# Questions about a nanobody and a predicted acetyltransferase

Target, a predicted acetyltransferase from Pseudomonadota: MLIAKLAKEHDKSGFDCENEALNRFIRQQASQLLKRHETVIYGAIDNNRLAGFYTLSACQIMQSDDTELLKRQSPHSPIGCVLLGRLAVDKAYKGRRLGADLLLHAMQTAKKLSQMMGLAFVIVDAKDDTAKAFYERFGFVELSQHPLRLCYAIKDIPNF

Starting nanobody and first template, numbered sequentially from its first residue: QVQLQESGGGLVQAGGSLRLSCAASGGTSDLIVMGWFRQAPGKEREFVAASGLSGRFTYYADSVRGRFTISRDNAKNTVYLEMNSLKPEDTAVYYCAASKRLPRTFTDPSLYKFWGQGTQVTVSS

The predicted pose of the binder on its target:
């Protein structure tokens, strides 16, 4: 199953991850955000069918979000980051570890982006403790002021 | 608990090929990384190769890059090491290793929680 940038020819019309906001996003809203350069979308493609996707966008965090983890000489300066804002798997493709493949692909993509611009962390927002535990297995750590927002230092992403 | 079983070791002449297999069983659904280490007599265990869940992401020690190929079959929970252009210095016990967490450093054996018993590979000149 190929993971690549989402393209017009990819069939996303039947996509159902059992989350209506994410389903509406990929079916109806993605094209406009792509045209405005507000996000980038990568999809796992199975015979032209979209099996799963993730989005990357720019974001910032503040050192006050975790003063121990994020300490810097200039504590008021924002920290440039990559937001993994969405990660979704179609219900027909659950149980195949596709979410893990998409996350690893996103981490590698963020590491490549950091070669072109200053980015310190990958940021995820876990919807619940189950999603949080999933990210923690990959080495993401919570921000103390936002326990469902997790980060991974890009400098620590393995060459895989 | 997770158990790893290696197979495919043996004696081979220099320039030859071998394929190692490592089958994982027992609570394997949350394994993130599987890989290979090796240990020659009197030496420390050294990293050979590692593979992520689907085999999409691989990492190799410099000494084996271009000669060895790691692959993974998630449906069988099995990792393979295809070893080509074997040299006498490849002689070692080869160990399968696995982790339920993404290691920060793939070459550090202390970051792998699960280990096989090892399989001997001997490359004769």
């Amino acid at each position: 199953m190929l993971i690549a940038k989402l393209a017009k020819e990819h069939d996303k019309s039947g996509f159902d991850c059992e989350n209506e906001a994410l389903n509406r996003f990929i079916r109806q809203q993605a094209s406009q955000l792509l045209k405005r350069h507000e996000t980038v979308i990568y999809g796992a493609i199975d015979n032209n069918r979209l099996a799963g996707f993730y989005t990357l966008s720019a974001c910032q965090i503040m050192q006050s979000d975790d003063t121990e983890l994020l300490k810097r000489q200039s504590p008021h300066s924002p920290i440039g980051c990559v937001l993994l804002g969405r990660l979704a798997v179609d219900k027909a493709y659950k149980g195949r570890r596709l979410g893990a493949d998409l996350l690893l692909h996103a981490m590698q993509t963020a590491k490549k982006l950091s070669q072109m611009m200053g980015l310190a962390f990958v940021i995820v927002d876990a919807k619940d403790d189950t999603a949080k535990a999933f990210y923690e297995r990959f080495g993401f750590v919570e921000l103390s002021q936002h326990p469902l927002r997790l980060c991974y230092a890009i400098k620590d992403i393995p060459n895989f | 608990q997770v158990q790893l079983q290696e197979s495919g070791g043996g004696l081979v002449q220099a320039g030859g090929s071998l394929r190692l297999s490592c089958a994982a069983s027992g609570g394997t659904s949350d394994l993130i990384v599987m890989g290979w280490f090796r240990q020659a007599p009197g030496k420390e265990r050294e990293f050979v190769a590692a593979s992520g869940l689907s085999g999409r992401f691989t990492y190799y020690a410099d000494s084996v890059r271009g000669r060895f190929t790691i692959s993974r079959d998630n449906a069988k929970n099995t990792v393979y090491l295809e070893m080509n252009s074997l040299k006498p210095e490849d002689t070692a016990v080869y160990y399968c290793a696995a982790s339920k967490r993404l290691p920060r450093t793939f070459t550090d054996p202390s970051l792998y929680k699960f280990w096989g018993q090892g399989t001997q590979v001997t490359v004769s000149s």

Every structure and binding outcome described here is computed by a model; none has been measured.

## 1. F57→Y / F106→L

What happens when binder residue F57, in CDR2, becomes tyrosine while F106, in CDR3, becomes leucine?

The modelled interaction gets stronger, and this design becomes the template. F57 lies against target residues L104, H105, Q108 and F160. Y57 keeps all of these except Q108, and its side chain adds a hydrogen bond to the backbone of H105. L106 stays against P158 and F160, as F106 did. Tyrosine probably helps by keeping the aromatic ring while adding a polar group, but the two changes arrive together, so neither can claim the gain.

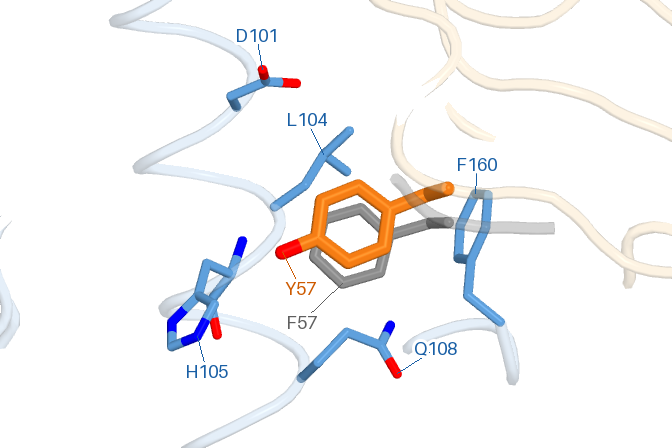
Close-up of F57→Y with target residues L104, H105, Q108 and F160; the old side chain is gray, the new one orange and the target's residues blue. Dashes in these pictures mark polar contacts in a single prediction; the text goes by what most predictions agree on, which may be fewer bonds.

## 2. L102→P

Can proline replace L102, a CDR3 residue surrounded by the target's L104, M107, F138, P158 and F160?

The change is predicted to be strongly deleterious, and the template stays as it was. Leucine fills a largely greasy neighbourhood; with proline, the model finds no placement it can trust, so there are no new contacts to compare. A likely reason is that proline's ring stiffens the backbone and offers a smaller greasy side chain.

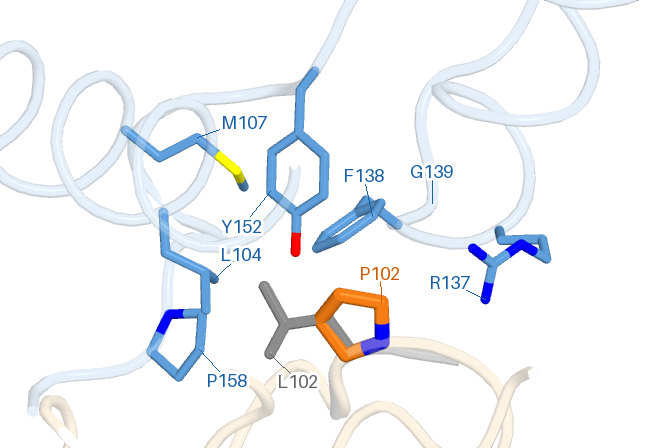
Close-up of L102→P, laid onto the earlier design's pose, with target residues L104, M107, F138 and P158.

## 3. I32→L / L53→Y / L106→F

What if three loops change at once: I32 to leucine in CDR1, L53 to tyrosine in CDR2, and L106 back to phenylalanine in CDR3?

This design ranks far lower, so the template is kept. Before the changes, I32 touches the target's R137 and F138, L53 touches R97, and L106 touches P158 and F160. Afterwards the predicted complex is too uncertain to read at any of the three positions. F106 was already present in the starting nanobody, which had a modelled interface, so that reversal alone seems an unlikely full explanation. The contacts do not show which change does the harm.

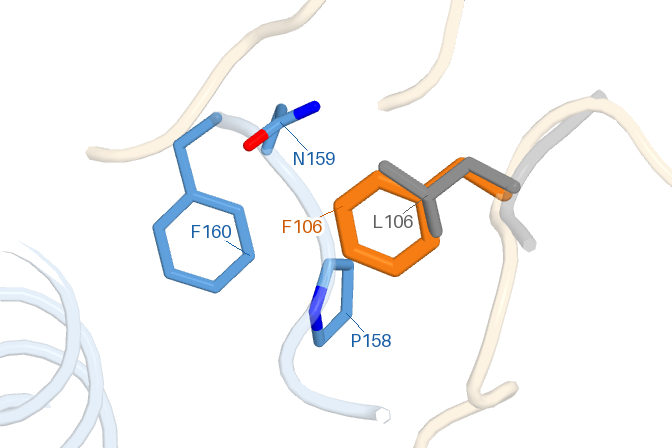
Close-up of L106→F with target residues P158, N159 and F160.

## 4. L31→Y / L102→V

Does the interface accept tyrosine at L31, a CDR1 residue with no steady target contact, together with valine at L102 in CDR3?

The predicted effect is negative, and large; the template does not change. L102 still has its greasy surroundings of L104, M107, F138, P158 and F160 on the target, whereas the altered design gives no dependable arrangement. Valine is greasy too, but smaller than leucine, and may fill this space less well. Since L31 changes at the same time, that remains a suspicion.

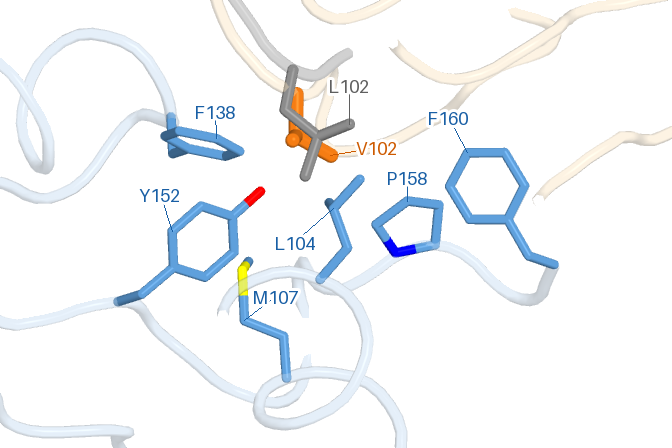
Close-up of L102→V with target residues L104, M107, F138, P158 and F160.

## 5. D30→Y

D30, in CDR1, meets the target's R137 only through a backbone hydrogen bond. What does a tyrosine do there?

Predicted affinity is higher, and the design becomes the new template. Y30 gives up the backbone hydrogen bond and instead rests its side chain against R137. Elsewhere, the binder's N74 gains a hydrogen bond to R97, while L102 loses its contact with F138. This is a single change, so the predicted gain belongs to it. Tyrosine's larger aromatic side chain probably gives R137 more surface to lie against.

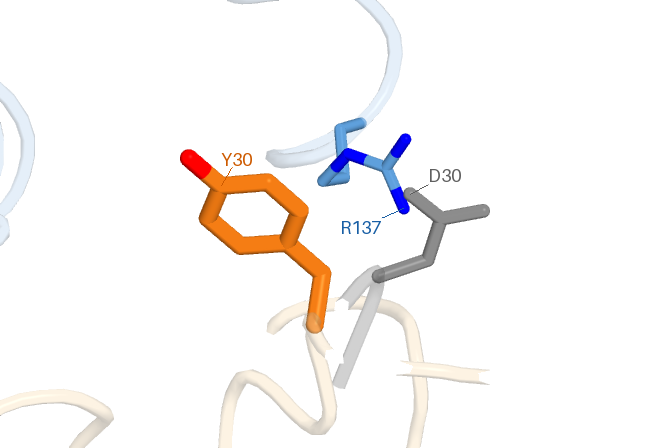
Close-up of D30→Y with target residue R137.

## 6. Y30→R

Would arginine, also long but positively charged, serve as well as Y30 beside R137?

The modelled interaction gets much weaker, and Y30 remains in the template. The tyrosine's contact with R137 has no counterpart to examine, because the model cannot place the altered design with confidence. The simplest inference is repulsion: the new arginine brings a positive charge towards a target residue that already carries one.

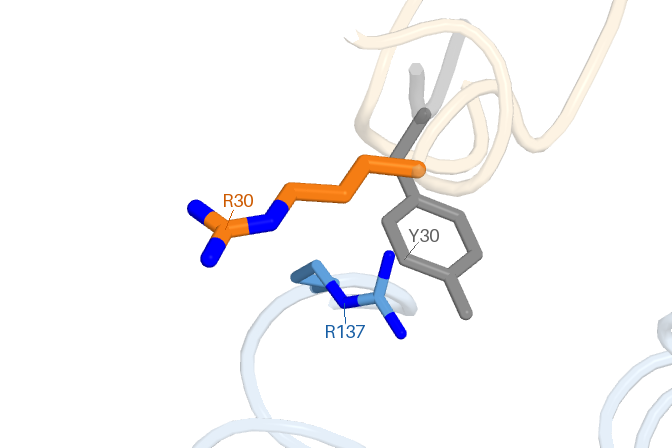
Close-up of Y30→R with target residue R137.

## 7. T58→D

T58, in CDR2, only grazes the target's F160. How much can an aspartate matter at such a lightly used position?

A great deal, according to the model: the design ranks far lower and the template is retained. No reliable interface emerges with D58. Aspartate puts a negative charge near a greasy aromatic residue, which may be unfavourable, but such a slight original contact does not by itself explain so large a drop.

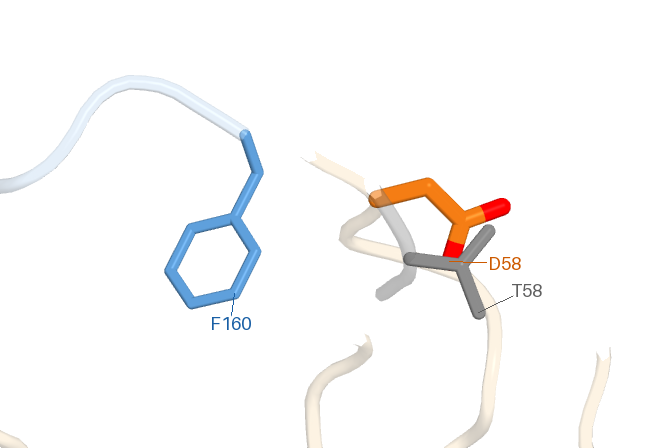
Close-up of T58→D with target residue F160.

## 8. R56→N / R104→K / L106→D

What follows if R56 in CDR2 becomes asparagine, while in CDR3 R104 becomes lysine and L106 becomes aspartate?

The combination is predicted to be strongly deleterious, leaving the template untouched. In the template, R56's side chain hydrogen-bonds to the backbone of M1 and lies against I3 and D101. R104 rests on D156, and L106 on P158 and F160. None of these can be followed into the new design, whose pose is unreliable. One plausible problem is the charge that D106 brings to a greasy patch; however, R56 also loses its length and positive charge, and the design does not separate the effects.

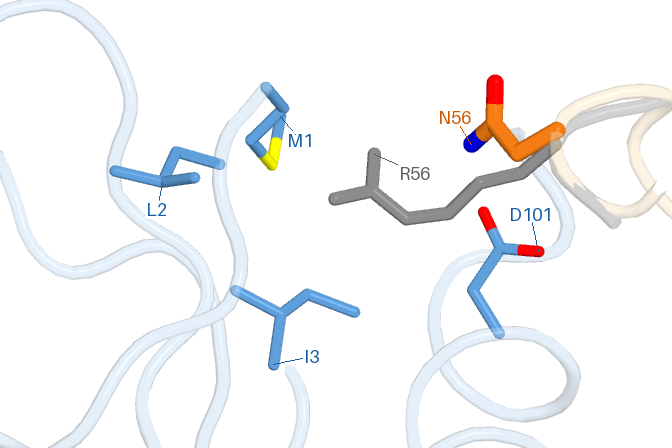
Close-up of R56→N, laid onto the earlier design's pose, with target residues M1, I3 and D101.

## 9. Y57→I

Is greasiness enough at position 57 in CDR2, or does the aromatic ring matter? Isoleucine replaces Y57 here.

The predicted effect is strongly negative, and the template keeps its tyrosine. Y57 touches L104, H105 and F160 on the target, and its side chain hydrogen-bonds to the backbone of H105. With I57 the model commits to no clear interface. Isoleucine is greasy but has neither the ring nor the polar group, and losing them is the likely cause.

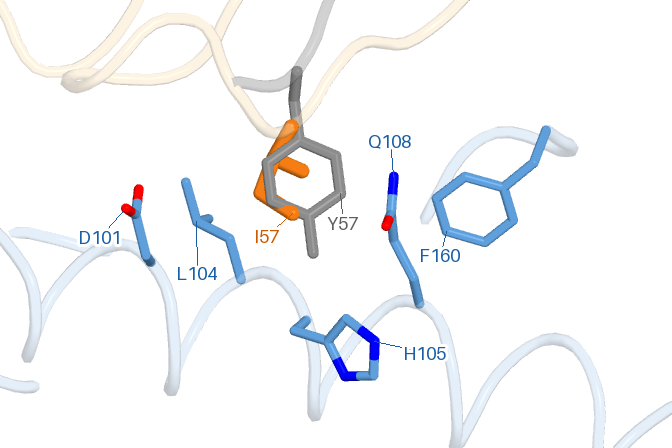
Close-up of Y57→I with target residues L104, H105, Q108 and F160.

## 10. S29→T / Y30→F / T58→M

How does the template respond to three changes of modest chemistry: S29 to threonine and Y30 to phenylalanine in CDR1, and T58 to methionine in CDR2?

This design ranks lower, though it keeps a readable interface, and the template stands. S29's backbone hydrogen bond to R97 gives way to a faint touch from T29. F30 reaches more of the target than Y30 did, contacting A100, F134 and F138 as well as R137. M58 grazes F160, just as T58 did. Added contact at position 30 therefore does not rescue the design. The lost hydrogen bond at position 29 may contribute, but the changes were not tested apart.

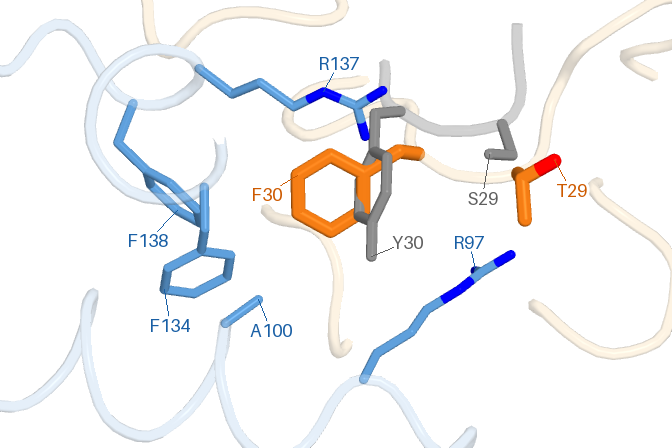
Close-up of S29→T / Y30→F with target residues R97, A100, F134, R137 and F138.

## 11. I32→L

What does I32→L do alone, in CDR1, where the side chain meets R137 and F138?

It is predicted to be beneficial, and L32 enters the template. Locally the contacts shrink, since L32 touches F138 but no longer R137. Elsewhere, N77 gains a hydrogen bond to R97 and R101 reaches G139. Leucine and isoleucine are equally greasy and differ in shape, so the contacts at position 32 do not explain the gain; the new ones elsewhere may.

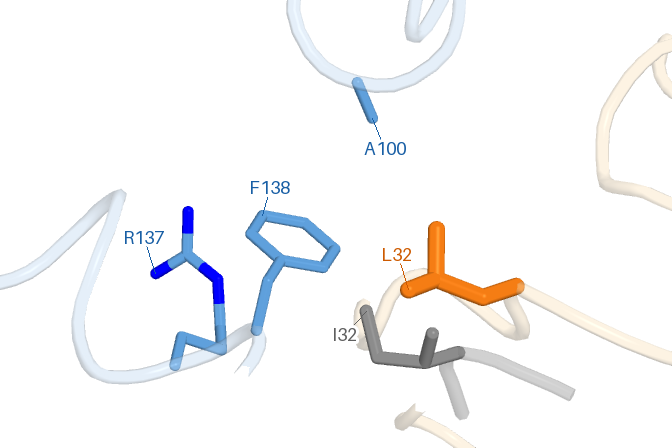
Close-up of I32→L with target residues A100, R137 and F138.

## 12. Y30→I / L53→W

Can the design trade an aromatic residue in CDR1 for one in CDR2, with Y30 becoming isoleucine and L53 becoming tryptophan?

The pair is predicted to be neutral, so the template does not move. I30 only brushes R97 and F138, which Y30 contacted more fully. L53 touched R97, A100 and D101; W53 keeps A100, adds L104 and F138, and its side chain hydrogen-bonds to the backbone of A100. S54 also gains contact with D101, but N77 loses its hydrogen bond to R97 and R104 its salt bridge with D156. Gains and losses seem to offset each other.

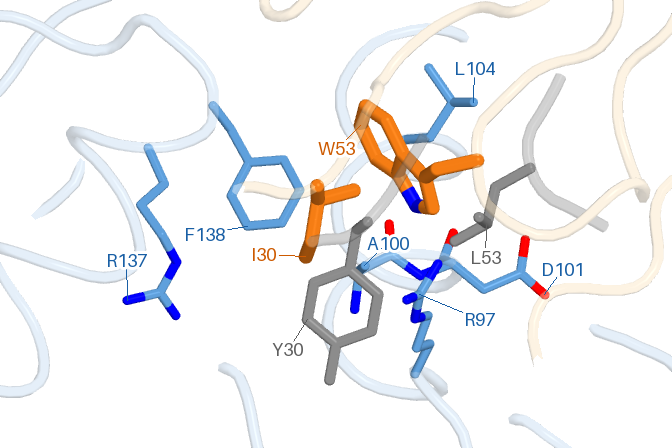
Close-up of Y30→I / L53→W with target residues R97, A100, D101, L104 and F138.

## 13. L31→F / L53→V / T107→S

What if L31 in CDR1 becomes phenylalanine, L53 in CDR2 becomes valine, and T107 in CDR3 becomes serine?

Predicted affinity is much higher, and all three changes enter the template. Their own contacts hardly differ: F31 lightly touches R97, V53 meets the same R97, A100 and D101 as L53, and position 107 has no steady contact before or after. Around them, Y30 regains a backbone hydrogen bond to R137, L32 contacts R137 and S54 contacts D101, while R101 leaves G139. These modest shifts do not fully account for so large a gain, nor do they show which change drives it.

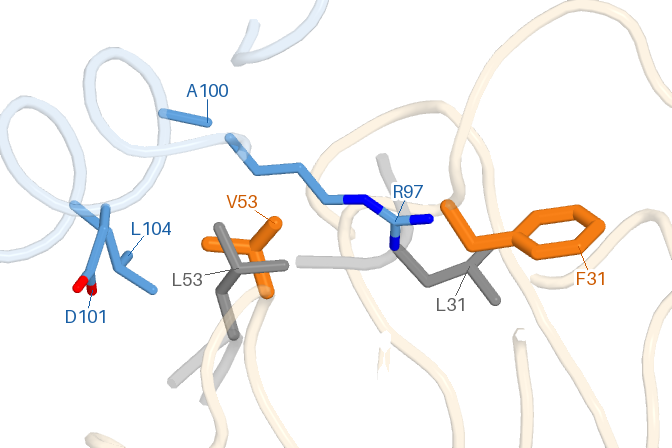
Close-up of L31→F / L53→V with target residues R97, A100, D101 and L104.

## 14. Y57→S / L102→I

Do smaller or reshaped side chains work at two well-buried contacts, with serine for Y57 in CDR2 and isoleucine for L102 in CDR3?

The modelled interaction gets far weaker, and the template is unchanged. Y57 was touching L104, H105, Q108 and F160. L102 was touching L104, M107, F138 and P158, with its backbone paired to that of R137. The new design yields no trustworthy pose. Serine is small and has no ring, which probably leaves much of Y57's contact unfilled; what isoleucine contributes cannot be told from this pair.

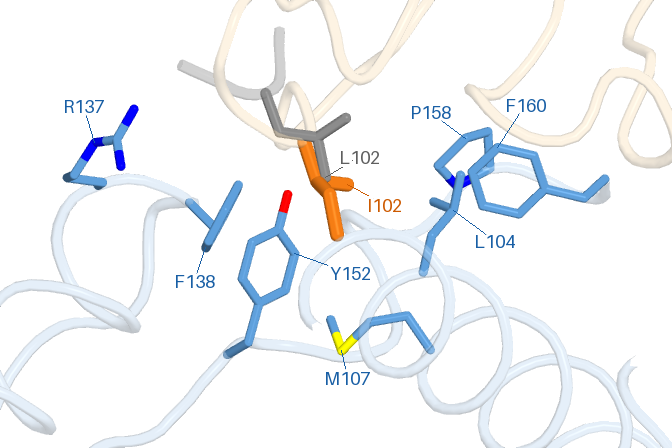
Close-up of L102→I with target residues L104, M107, R137, F138 and P158.

## 15. L102→W

If L102 in CDR3 sits among greasy target residues, does a much larger greasy side chain do better?

No: this design ranks far lower, and leucine stays in the template. W102 keeps L104, F138 and the backbone pairing with R137, but loses M107 and P158. Y57 gains D101 and Y59 gains P158, yet Y30 and V53 both lose A100, and V53 also loses D101. Tryptophan is probably too bulky here, disturbing neighbouring contacts as well as its own.

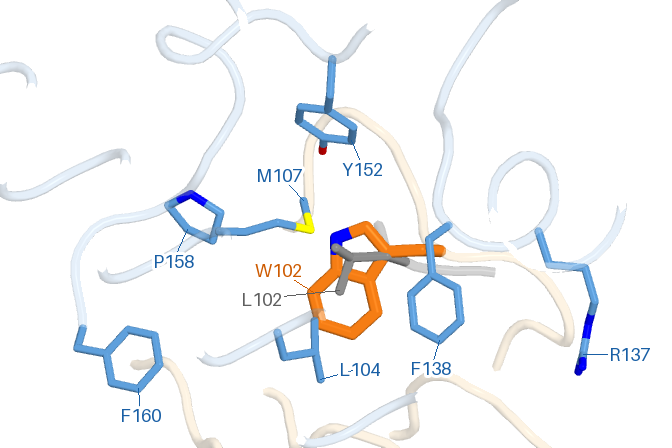
Close-up of L102→W with target residues L104, M107, R137, F138 and P158.

## 16. R56→H

Can histidine do the work of R56, the CDR2 residue that forms a salt bridge with D101?

Predicted affinity is lower, so R56 is kept in the template. Arginine also hydrogen-bonds through its side chain to the backbone of M1 and lies against I3. H56 retains only a faint touch on D101. Histidine is shorter and usually less positively charged, which plausibly explains the loss.

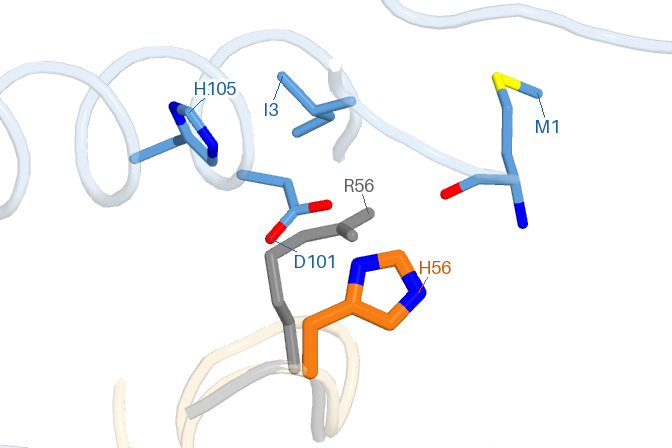
Close-up of R56→H with target residues M1, I3 and D101.

## 17. V53→A

How small can the side chain at position 53 in CDR2 be? Alanine now replaces V53.

The change is predicted to be strongly deleterious, and the template keeps valine. A53 still touches R97 and gains a backbone hydrogen bond to it, but contact with A100 and D101 disappears. R56 gains contact with D101 and Y57 a side-chain hydrogen bond to the backbone of H105, while Y30 loses A100 and N77 its hydrogen bond to R97. Alanine is probably too small to cover the surface that valine does.

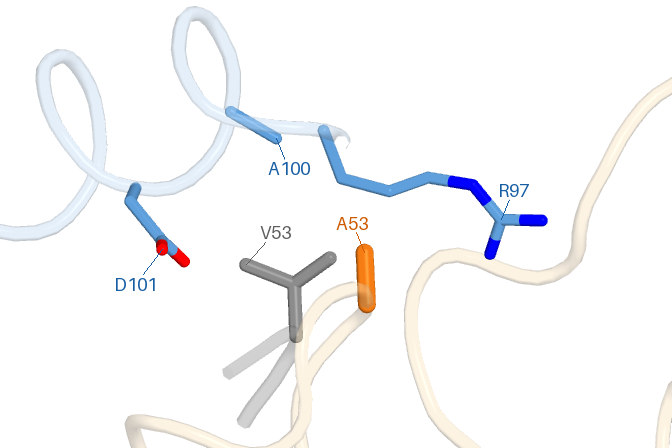
Close-up of V53→A with target residues R97, A100 and D101.

## Which design comes out best?

The best design is the template from design 13, which differs from the start by D30→Y / L31→F / I32→L / L53→V / F57→Y / F106→L / T107→S. Its modelled interaction is far stronger than the starting nanobody's.

Final nanobody: QVQLQESGGGLVQAGGSLRLSCAASGGTSYFLVMGWFRQAPGKEREFVAASGVSGRYTYYADSVRGRFTISRDNAKNTVYLEMNSLKPEDTAVYYCAASKRLPRTLSDPSLYKFWGQGTQVTVSS

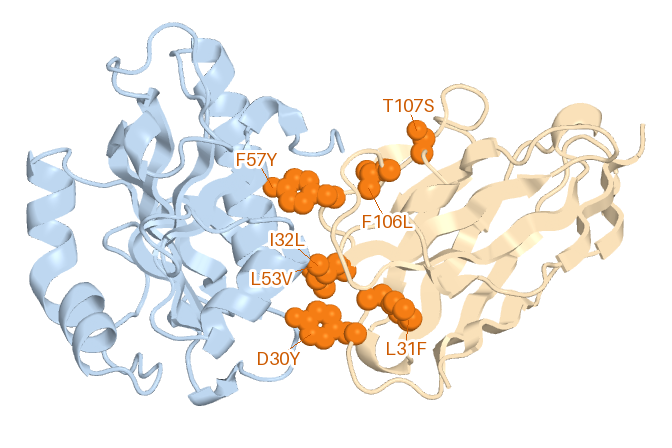
The whole final complex, with the target pale blue, the binder pale orange and the side chains that differ from the start shown as orange spheres.

## What does this target want from a binder?

The predictions favor a greasy centre with polar and charged contacts around it. Position 102 appears to need leucine: proline and tryptophan each fail alone, and valine and isoleucine appear only in failing combinations. Position 57 favors an aromatic residue. Phenylalanine supports the starting interface, tyrosine arrives with an improvement, and isoleucine fails alone.

Near R97 and R137, the predictions favor tyrosine at position 30 over aspartate, and argue against arginine. Phenylalanine and isoleucine there were tried only alongside other changes. Leucine at 32 helps alone, although it also appears in a failing trio. At 53, valine suits the surface formed by R97, A100 and D101, and alanine looks too small; leucine is workable, and tryptophan is neutral when paired with the change at 30.

At position 56, a long, positively charged arginine suits D101, M1 and I3 better than histidine does. Position 106 can hold leucine or phenylalanine against P158 and F160, while aspartate there is suspect but never isolated. Aspartate at 58 is best avoided, even though that position barely meets the target.

The benefit of phenylalanine at 31 and serine at 107 remains unassigned, because both arrived with valine at 53.